Target, a predicted NifX-family Fe-Mo cluster-binding protein from Halodesulfovibrio: MKIAVAARKRNDDYIVEPVFGRADMFVLVEQEGDQRVIQVNPYRDDPEAAGRKVAQWLIKEGVTAVLCGDVGAKTRFYLSEGGVFSGIGYDGTVDEALQRYFAS

Starting nanobody: DVQLVESGGGLVQAGGSLRLSCAASGFTFSSYYMYWGRQAPGKGREWVSGIKARGGGTYYASSVKGRFTISRDNAKNTLYLQMNNLKPEDTALYYCATFALSSVNPGKLVTYWGQGTQVTVSS

Modelled complex:
């Protein structure tokens, strides 16, 4: 199980991004939770289809869930076809988002 | 203080079954994701299975899917792992774990895990 949280860095913390395709980075959390990989979003500045490109990239990375403020409907469709759950309406720190996701 | 205490490990022949238990205390068990991990000799830790707090799902590593079943009893603060059709490759120290808010670093999730219970599968 691998979770990707759309994020930006603020001081010593990581904050959930509101827009999936334009996120600065993704915090990838492996199954054991205290090991995190930061991956810069290679598509954040693409003029077109950033959300779809991010979705395809994360599917290839073996992600099973994404957490973000919002994910567009077409992008949610691509994620779903790749077996990836779209967690919408997340905010606050990455830790707060993960806690909320896991508590559900 | 968060405490996680595993039991139910032992020596079993290939094809056999074991049921692991994890007794939890020191936190609101029913509000937290729980998981089992394992560590074989000379190898890194491997996540085995996880379960969300309130029926939001169960998850399995591909190596154990179809053979292992994770469950929880929130009234008893206990996590379970039913292991069927055991293979020598399943030999490891099995531990339960959770992500919980740290009392030392407010707002940070940290991993807590137990000491583990040994599972040895003979051929």
């Amino acid at each position: 199980m691998k979770i990707a949280v759309a994020a930006r860095k603020r001081n010593d913390d990581y904050i959930v991004e509101p827009v999936f395709g334009r996120a600065d980075m993704f915090v990838l959390v492996e199954q054991e939770g205290d090991q995190r990989v930061i991956q810069v979003n290679p598509y954040r500045d693409d003029p077109e289809a950033a959300g779809r490109k991010v979705a395809q990239w994360l599917i290839k990375e073996g992600v099973t869930a994404v957490l973000c403020g919002d994910v567009g409907a077409k992008t949610r469709f691509y994620l779903s076809e790749g077996g990836v759950f779209s967690g919408i309406g997340y905010d606050g720190t990455v830790d707060e988002a993960l806690q909320r996701y896991f508590a559900s | 203080d968060v405490q996680l205490v595993e039991s139910g490990g032992g020596l079993v022949q290939a094809g056999g079954s074991l049921r692991l238990s994890c007794a939890a205390s020191g936190f609101t068990f029913s509000s937290y994701y729980m998981y089992w991990g394992r560590q074989a000799p000379g190898k890194g830790r491997e996540w085995v299975s996880g379960i969300k707090a309130r029926g939001g799902g169960t998850y399995y590593a591909s190596s154990v899917k179809g053979r292992f079943t994770i469950s929880r009893d929130n009234a008893k603060n206990t996590l379970y792992l039913q292991m069927n059709n055991l293979k020598p490759e399943d030999t490891a120290l099995y531990y339960c774990a959770t992500f919980a808010l740290s009392s030392v670093n407010p707002g940070k999730l940290v991993t807590y895990w137990g000491q583990g219970t040994q599972v040895t599968v003979s051929s």

The site combined the target's last helix and tail (Asp95 to Ser104) with its Met1 and the loop from Glu30 to Asp34. The nanobody's Tyr33 and Phe99 rested against target Phe102, its CDR2 met the tail, and its Leu109 lay along the helix. Numbering is sequential along each chain and follows no antibody scheme. All structures and binding outcomes here were computed, and none was measured.

The Tyr33Thr variant was predicted to bind less tightly than the starting design, which served as the first baseline. In CDR1, Tyr33 had lain against target Met1 and Phe102. The variant could not be placed reliably, but a short, branched threonine presumably could not reproduce tyrosine's fit against those two hydrophobic side chains.

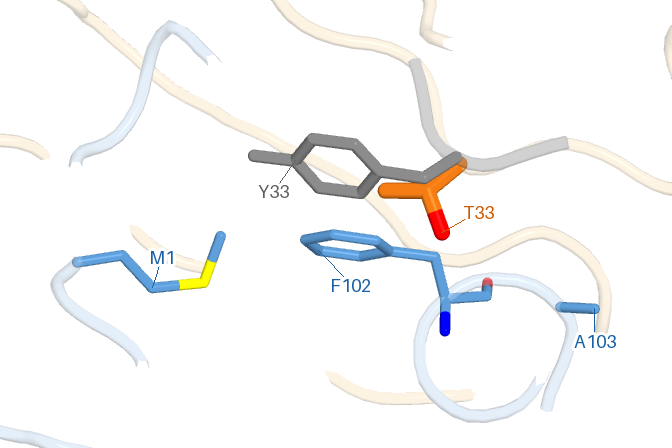
Tyr33Thr overlaid on the earlier pose, with the old side chain gray, the new one orange, and target Met1, Phe102 and Ala103 blue. Dashes in these pictures mark polar contacts in a single prediction; the discussion ignores those that don't recur across predictions.

For Lys52His with Gly107Ile, the prediction was enhanced binding. In CDR2, His52 kept lysine's hydrogen bond to target Ser104 and its contact with Tyr101 while adding Phe102, plausibly because a flat ring suits aromatic neighbours. Position 107 in CDR3 only grazed the target before and after. Elsewhere, binder Tyr59 gained a hydrogen bond to target Tyr101. The comparison could not apportion credit, and both substitutions entered the baseline.

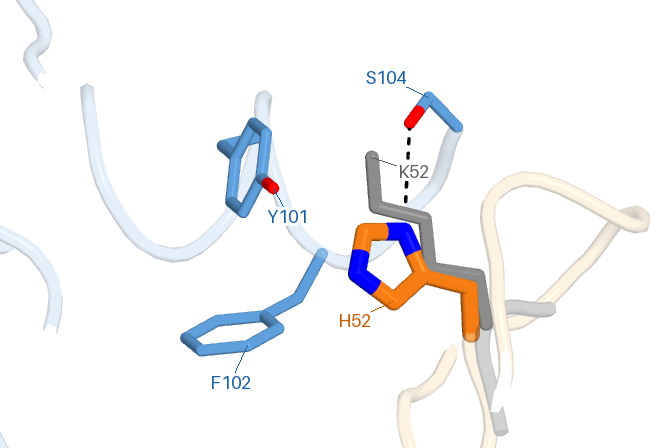
Lys52His beside target Tyr101, Phe102 and Ser104.

Modelled binding strength for Gly55Ser was far lower than for the baseline. This CDR2 glycine had only brushed target Ser104, and the variant had no dependable pose, so contacts did not explain the loss. The turn may need a backbone shape that glycine adopts more easily than serine.

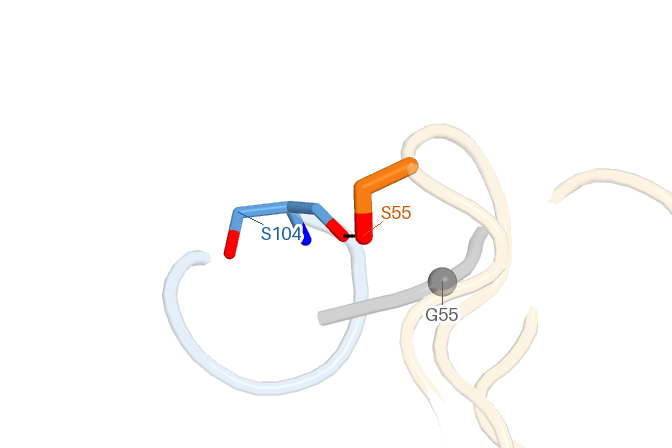
Gly55Ser near target Ser104.

Under Phe99Arg, predicted affinity moved upward. In CDR3, Phe99 had pressed against target Glu32, Gly33 and Phe102. Arginine retained the Phe102 contact and hydrogen-bonded to the backbone of Glu30, Gln31 and Gly33. Its guanidinium group carries several donors, which probably suited the loop's exposed carbonyls. Binder Tyr35 also gained hydrogen bonds to target Glu32 and Gly33, although Tyr59 lost its bond to target Tyr101. Arg99 was carried forward.

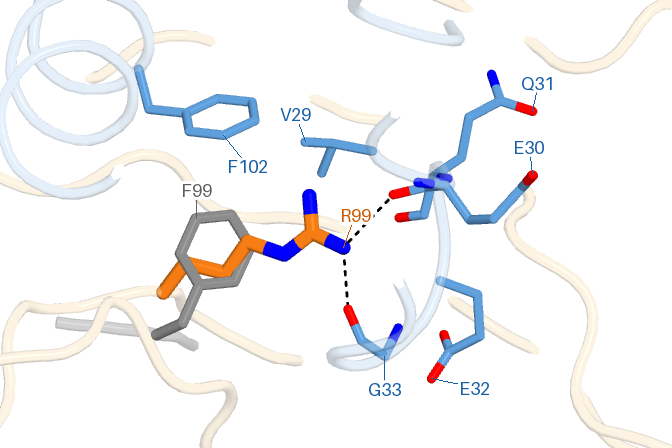
Phe99Arg with target Val29 through Gly33 and Phe102.

Per the model, Tyr35Pro with Lys108Glu lowered affinity sharply. Tyr35 had hydrogen-bonded to the target's Glu32 and Gly33, and Lys108 had formed a salt bridge with its Asp13. No trustworthy complex emerged. Proline cannot supply those bonds and may distort the strand, while glutamate would face a like charge, so either could have been responsible.

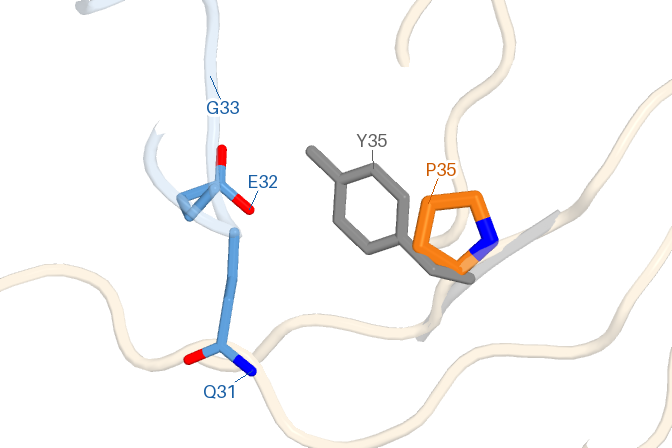
Tyr35Pro overlaid on the earlier pose, near target Gln31, Glu32 and Gly33.

The variant combining Tyr33Ile and Arg99Tyr was expected to bind much less tightly than the baseline. Ile33 touched target Phe102 but no longer Met1. Tyr99 hydrogen-bonded to target Arg36 and the Gly33 backbone, but gave up arginine's bonds to Glu30 and Gln31. Binder Tyr35 also traded its loop bonds for one to the Gln31 backbone. A poorer fit at either Met1 or the loop could have accounted for the drop.

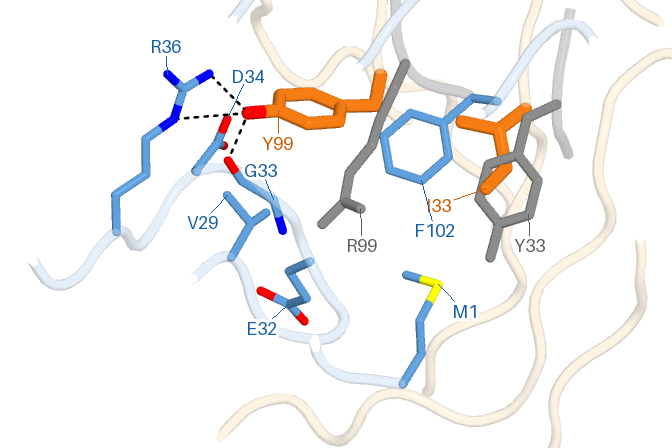
Tyr33Ile and Arg99Tyr with target Met1, Glu32, Gly33, Arg36 and Phe102.

The computed call on His52Tyr with Leu101Asn was greatly reduced binding. His52 had hydrogen-bonded to target Ser104 and the Tyr101 backbone, while Leu101 in CDR3 had leaned on target Asp95 and Gln99. With no reliable pose, the cause stayed uncertain: tyrosine may have crowded the tail, and asparagine offers the helix less nonpolar surface.

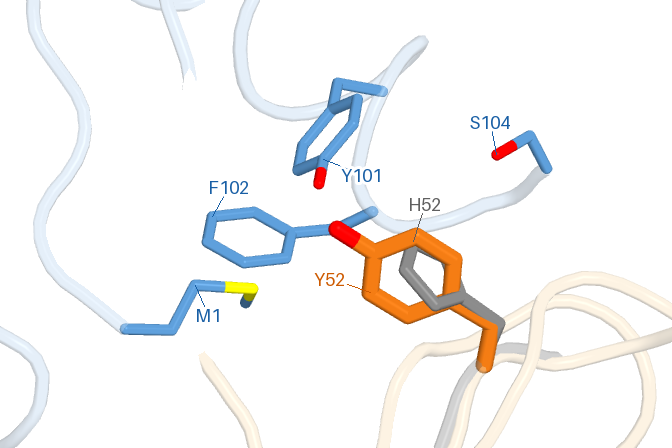
His52Tyr overlaid on the earlier pose, among target Met1, Tyr101, Phe102 and Ser104.

With Tyr59Thr and Leu101Arg, predicted binding strength fell far below the baseline. Tyr59 had helped binder Tyr33 and Trp47 surround target Met1, and methionine generally sits well against aromatic rings. Threonine removed one ring, while arginine put a long, charged chain where leucine had met the helix. The variant's placement was unresolved, and neither substitution could be blamed alone.

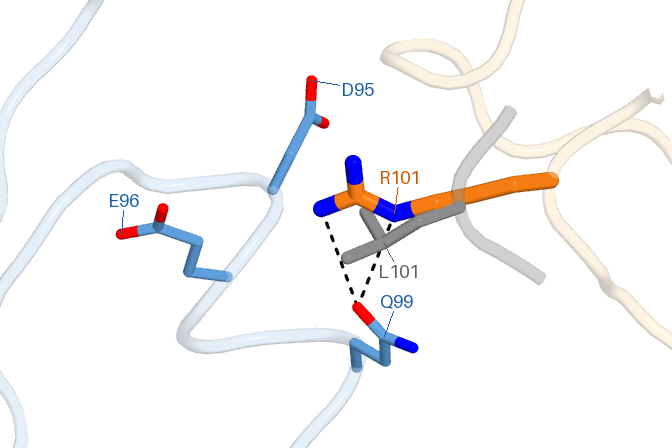
Leu101Arg beside target Asp95, Glu96 and Gln99.

Under Tyr59His plus Leu109His, modelled affinity moved steeply downward. Tyr59 had contacted target Met1, and Leu109 had spanned target Asp95, Leu98, Gln99 and Phe102, with a backbone hydrogen bond to Asp95. No convincing pose was found. Polar histidine may have been a poor partner for the methionine, the helix's hydrophobic patch, or both.

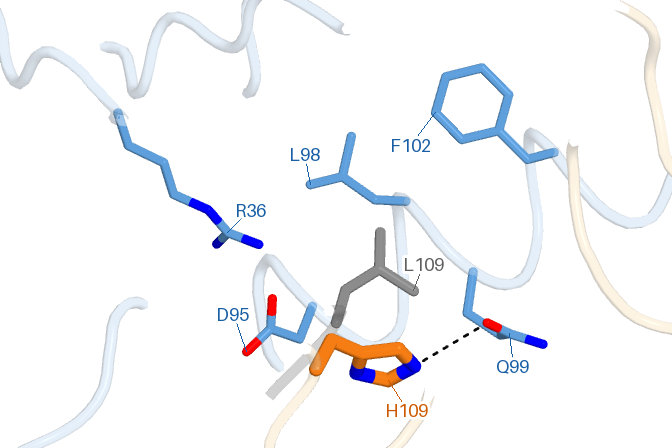
Leu109His with target Arg36, Asp95, Leu98, Gln99 and Phe102.

According to the model, Tyr33Arg cut affinity severely. The variant could not be positioned with confidence. Tyrosine's partners on the target, Met1 and Phe102, were both nonpolar, so a charged group there would probably shed water with little in return.

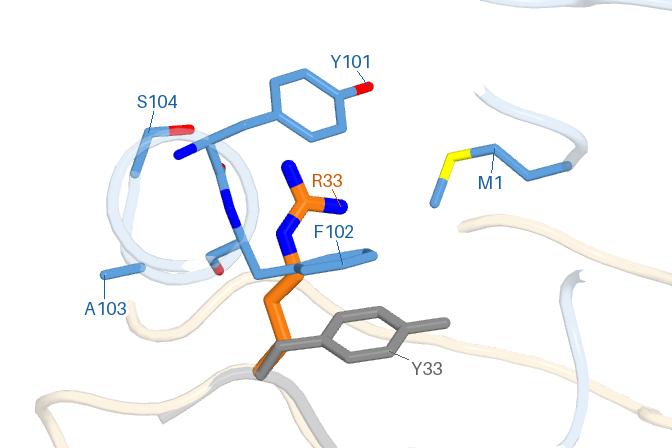
Tyr33Arg overlaid on the earlier pose, near target Met1 and Tyr101 through Ser104.

The Ile107Gly variant, which restored the starting residue, was predicted to bind more tightly than the baseline. Either residue merely skimmed target Asp95, so direct contacts offered no explanation. Binder Tyr59 regained its hydrogen bond to target Tyr101, while Leu101 and Leu109 lost contact with target Asp95 and Phe102, respectively. Glycine may have let CDR3 settle more comfortably. The reversion was kept, and it suggested that His52 had driven the earlier paired gain.

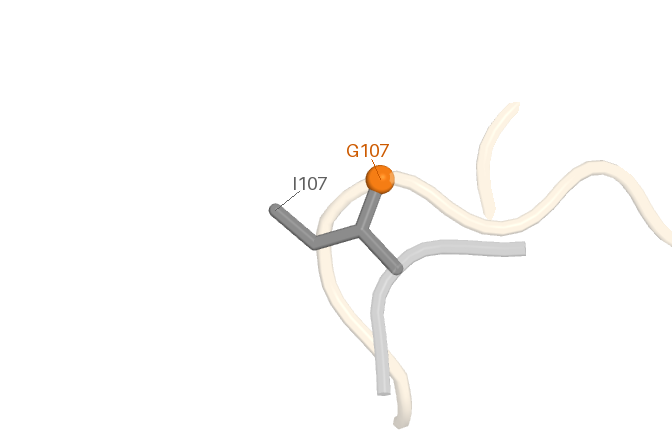
Ile107Gly, with no target residue near enough to draw.

For Thr111Asp, the prediction was much weaker binding. In CDR3, Thr111 had nestled against target Gly33 and hydrogen-bonded to both it and Asp34. Aspartate held no lasting contact, and binder Tyr35 and Arg45 also lost interactions with that loop. Losing threonine's fit probably mattered, perhaps compounded by repulsion from the acidic loop.

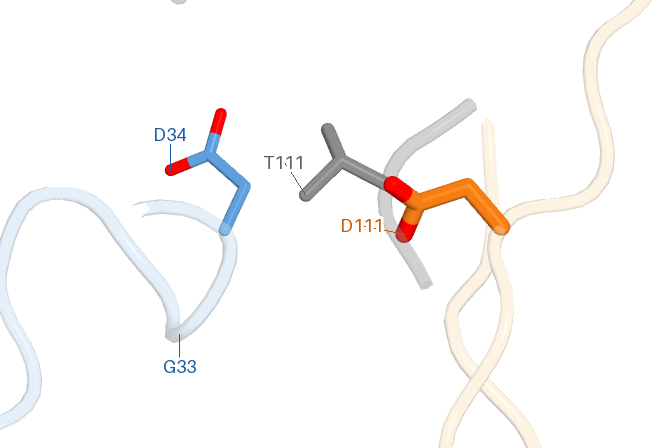
Thr111Asp beside target Gly33 and Asp34.

Computed binding strength for Ser31Ala seemed level with the baseline. In CDR1, Ser31 had made a backbone hydrogen bond to target Gln99, whereas alanine hardly touched the helix. Binder Lys108 picked up a salt bridge to target Asp95. Either these changes offset each other or the original bond mattered little, and Ser31 stayed.

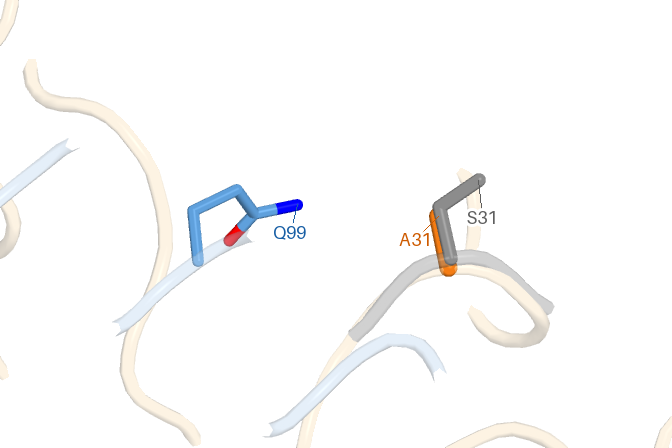
Ser31Ala near target Gln99.

Under Arg99Leu with Thr111Ser, expected affinity declined. Leucine lay against target Glu32, Gly33 and Phe102 but could not replace arginine's hydrogen bonds to the loop backbone. Ser111 made only glancing contact with target Glu32 and Asp34, and binder Tyr35 lost its loop bonds too. Together, the substitutions apparently exchanged a polar network for less useful packing.

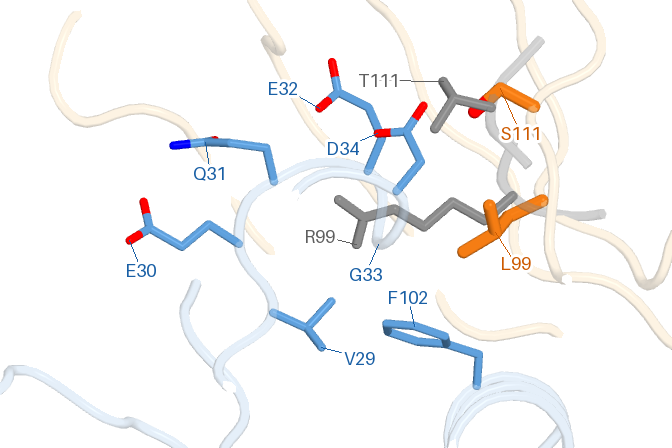
Arg99Leu and Thr111Ser with target Val29 through Asp34 and Phe102.

Per the model, Tyr33Phe lowered affinity by a wide margin. Phenylalanine still met target Phe102 but lost Met1. Binder Tyr35 lost its loop hydrogen bonds, and Arg99 ended up close to the like charge of target Arg36. Only a hydroxyl had been removed, and it had shown no hydrogen bond to the target, so its role may have been to position the ring and its neighbours.

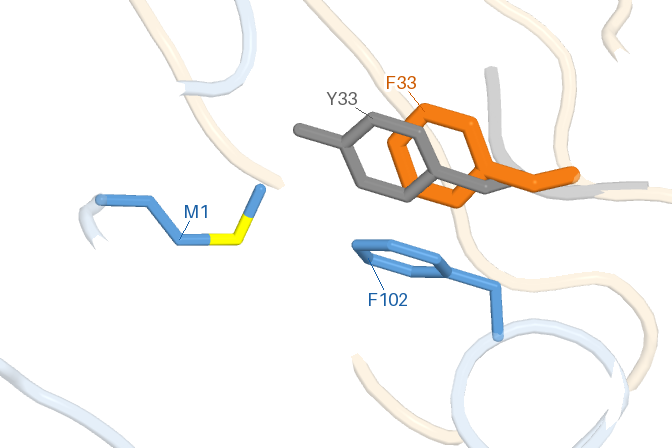
Tyr33Phe beside target Met1 and Phe102.

The variant carrying Thr111Ser alone was predicted to bind far less tightly than the baseline. Serine kept the hydrogen bonds to target Asp34 but lost both the bond and the packing at Gly33. Binder Arg99 and Trp113 also lost bonds to target Glu30 and Glu32, respectively. Threonine's methyl group probably supplied packing and oriented the hydroxyl. The loss had been milder alongside Arg99Leu, suggesting that the two positions were coupled.

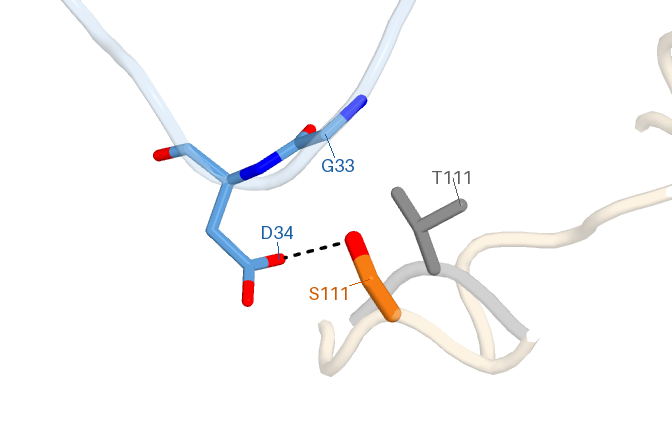
Thr111Ser beside target Gly33 and Asp34.

The best design overall carried Lys52His and Phe99Arg, with glycine back at 107. It had a confidently modelled interface and was predicted to bind far better than the start.

Final nanobody: DVQLVESGGGLVQAGGSLRLSCAASGFTFSSYYMYWGRQAPGKGREWVSGIHARGGGTYYASSVKGRFTISRDNAKNTLYLQMNNLKPEDTALYYCATRALSSVNPGKLVTYWGQGTQVTVSS

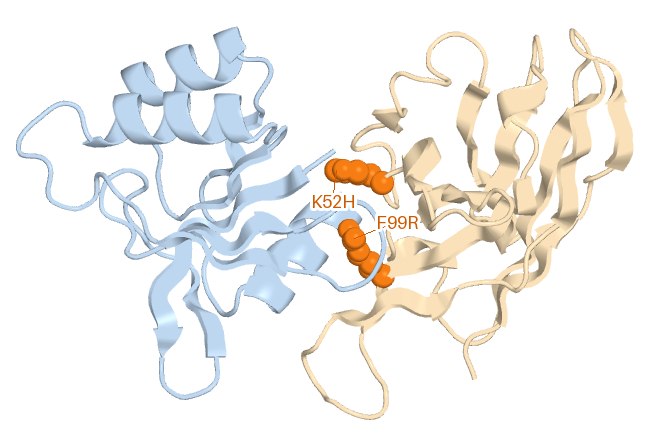
The final complex, with the target pale blue, the binder pale orange, and the Lys52His and Phe99Arg side chains as orange spheres.

Overall, the predictions favored a binder that offered hydrogen bonds to the target's Glu30 to Asp34 loop and rings or hydrophobic side chains to its Met1 and last helix. At the loop, that meant arginine at binder position 99 and threonine at 111, supported by Tyr35, Tyr95 and Trp113. Around target Met1 and Phe102, it meant tyrosine specifically at 33, with Trp47 and Tyr59 also flanking the methionine. Binder His52 suited the tail, Leu109 covered the helix, and Lys108 paired with target Asp13. Glycine was preferred at 55 and 107 despite minimal contact, while 31 tolerated alanine.

The predictions argued against replacing Arg99 with a side chain unable to donate several hydrogen bonds, and against every replacement tried for Tyr33 or Thr111, even their closest chemical relatives. Support for keeping binder positions 35, 59, 101, 108 and 109 was less direct, because they were changed only in pairs.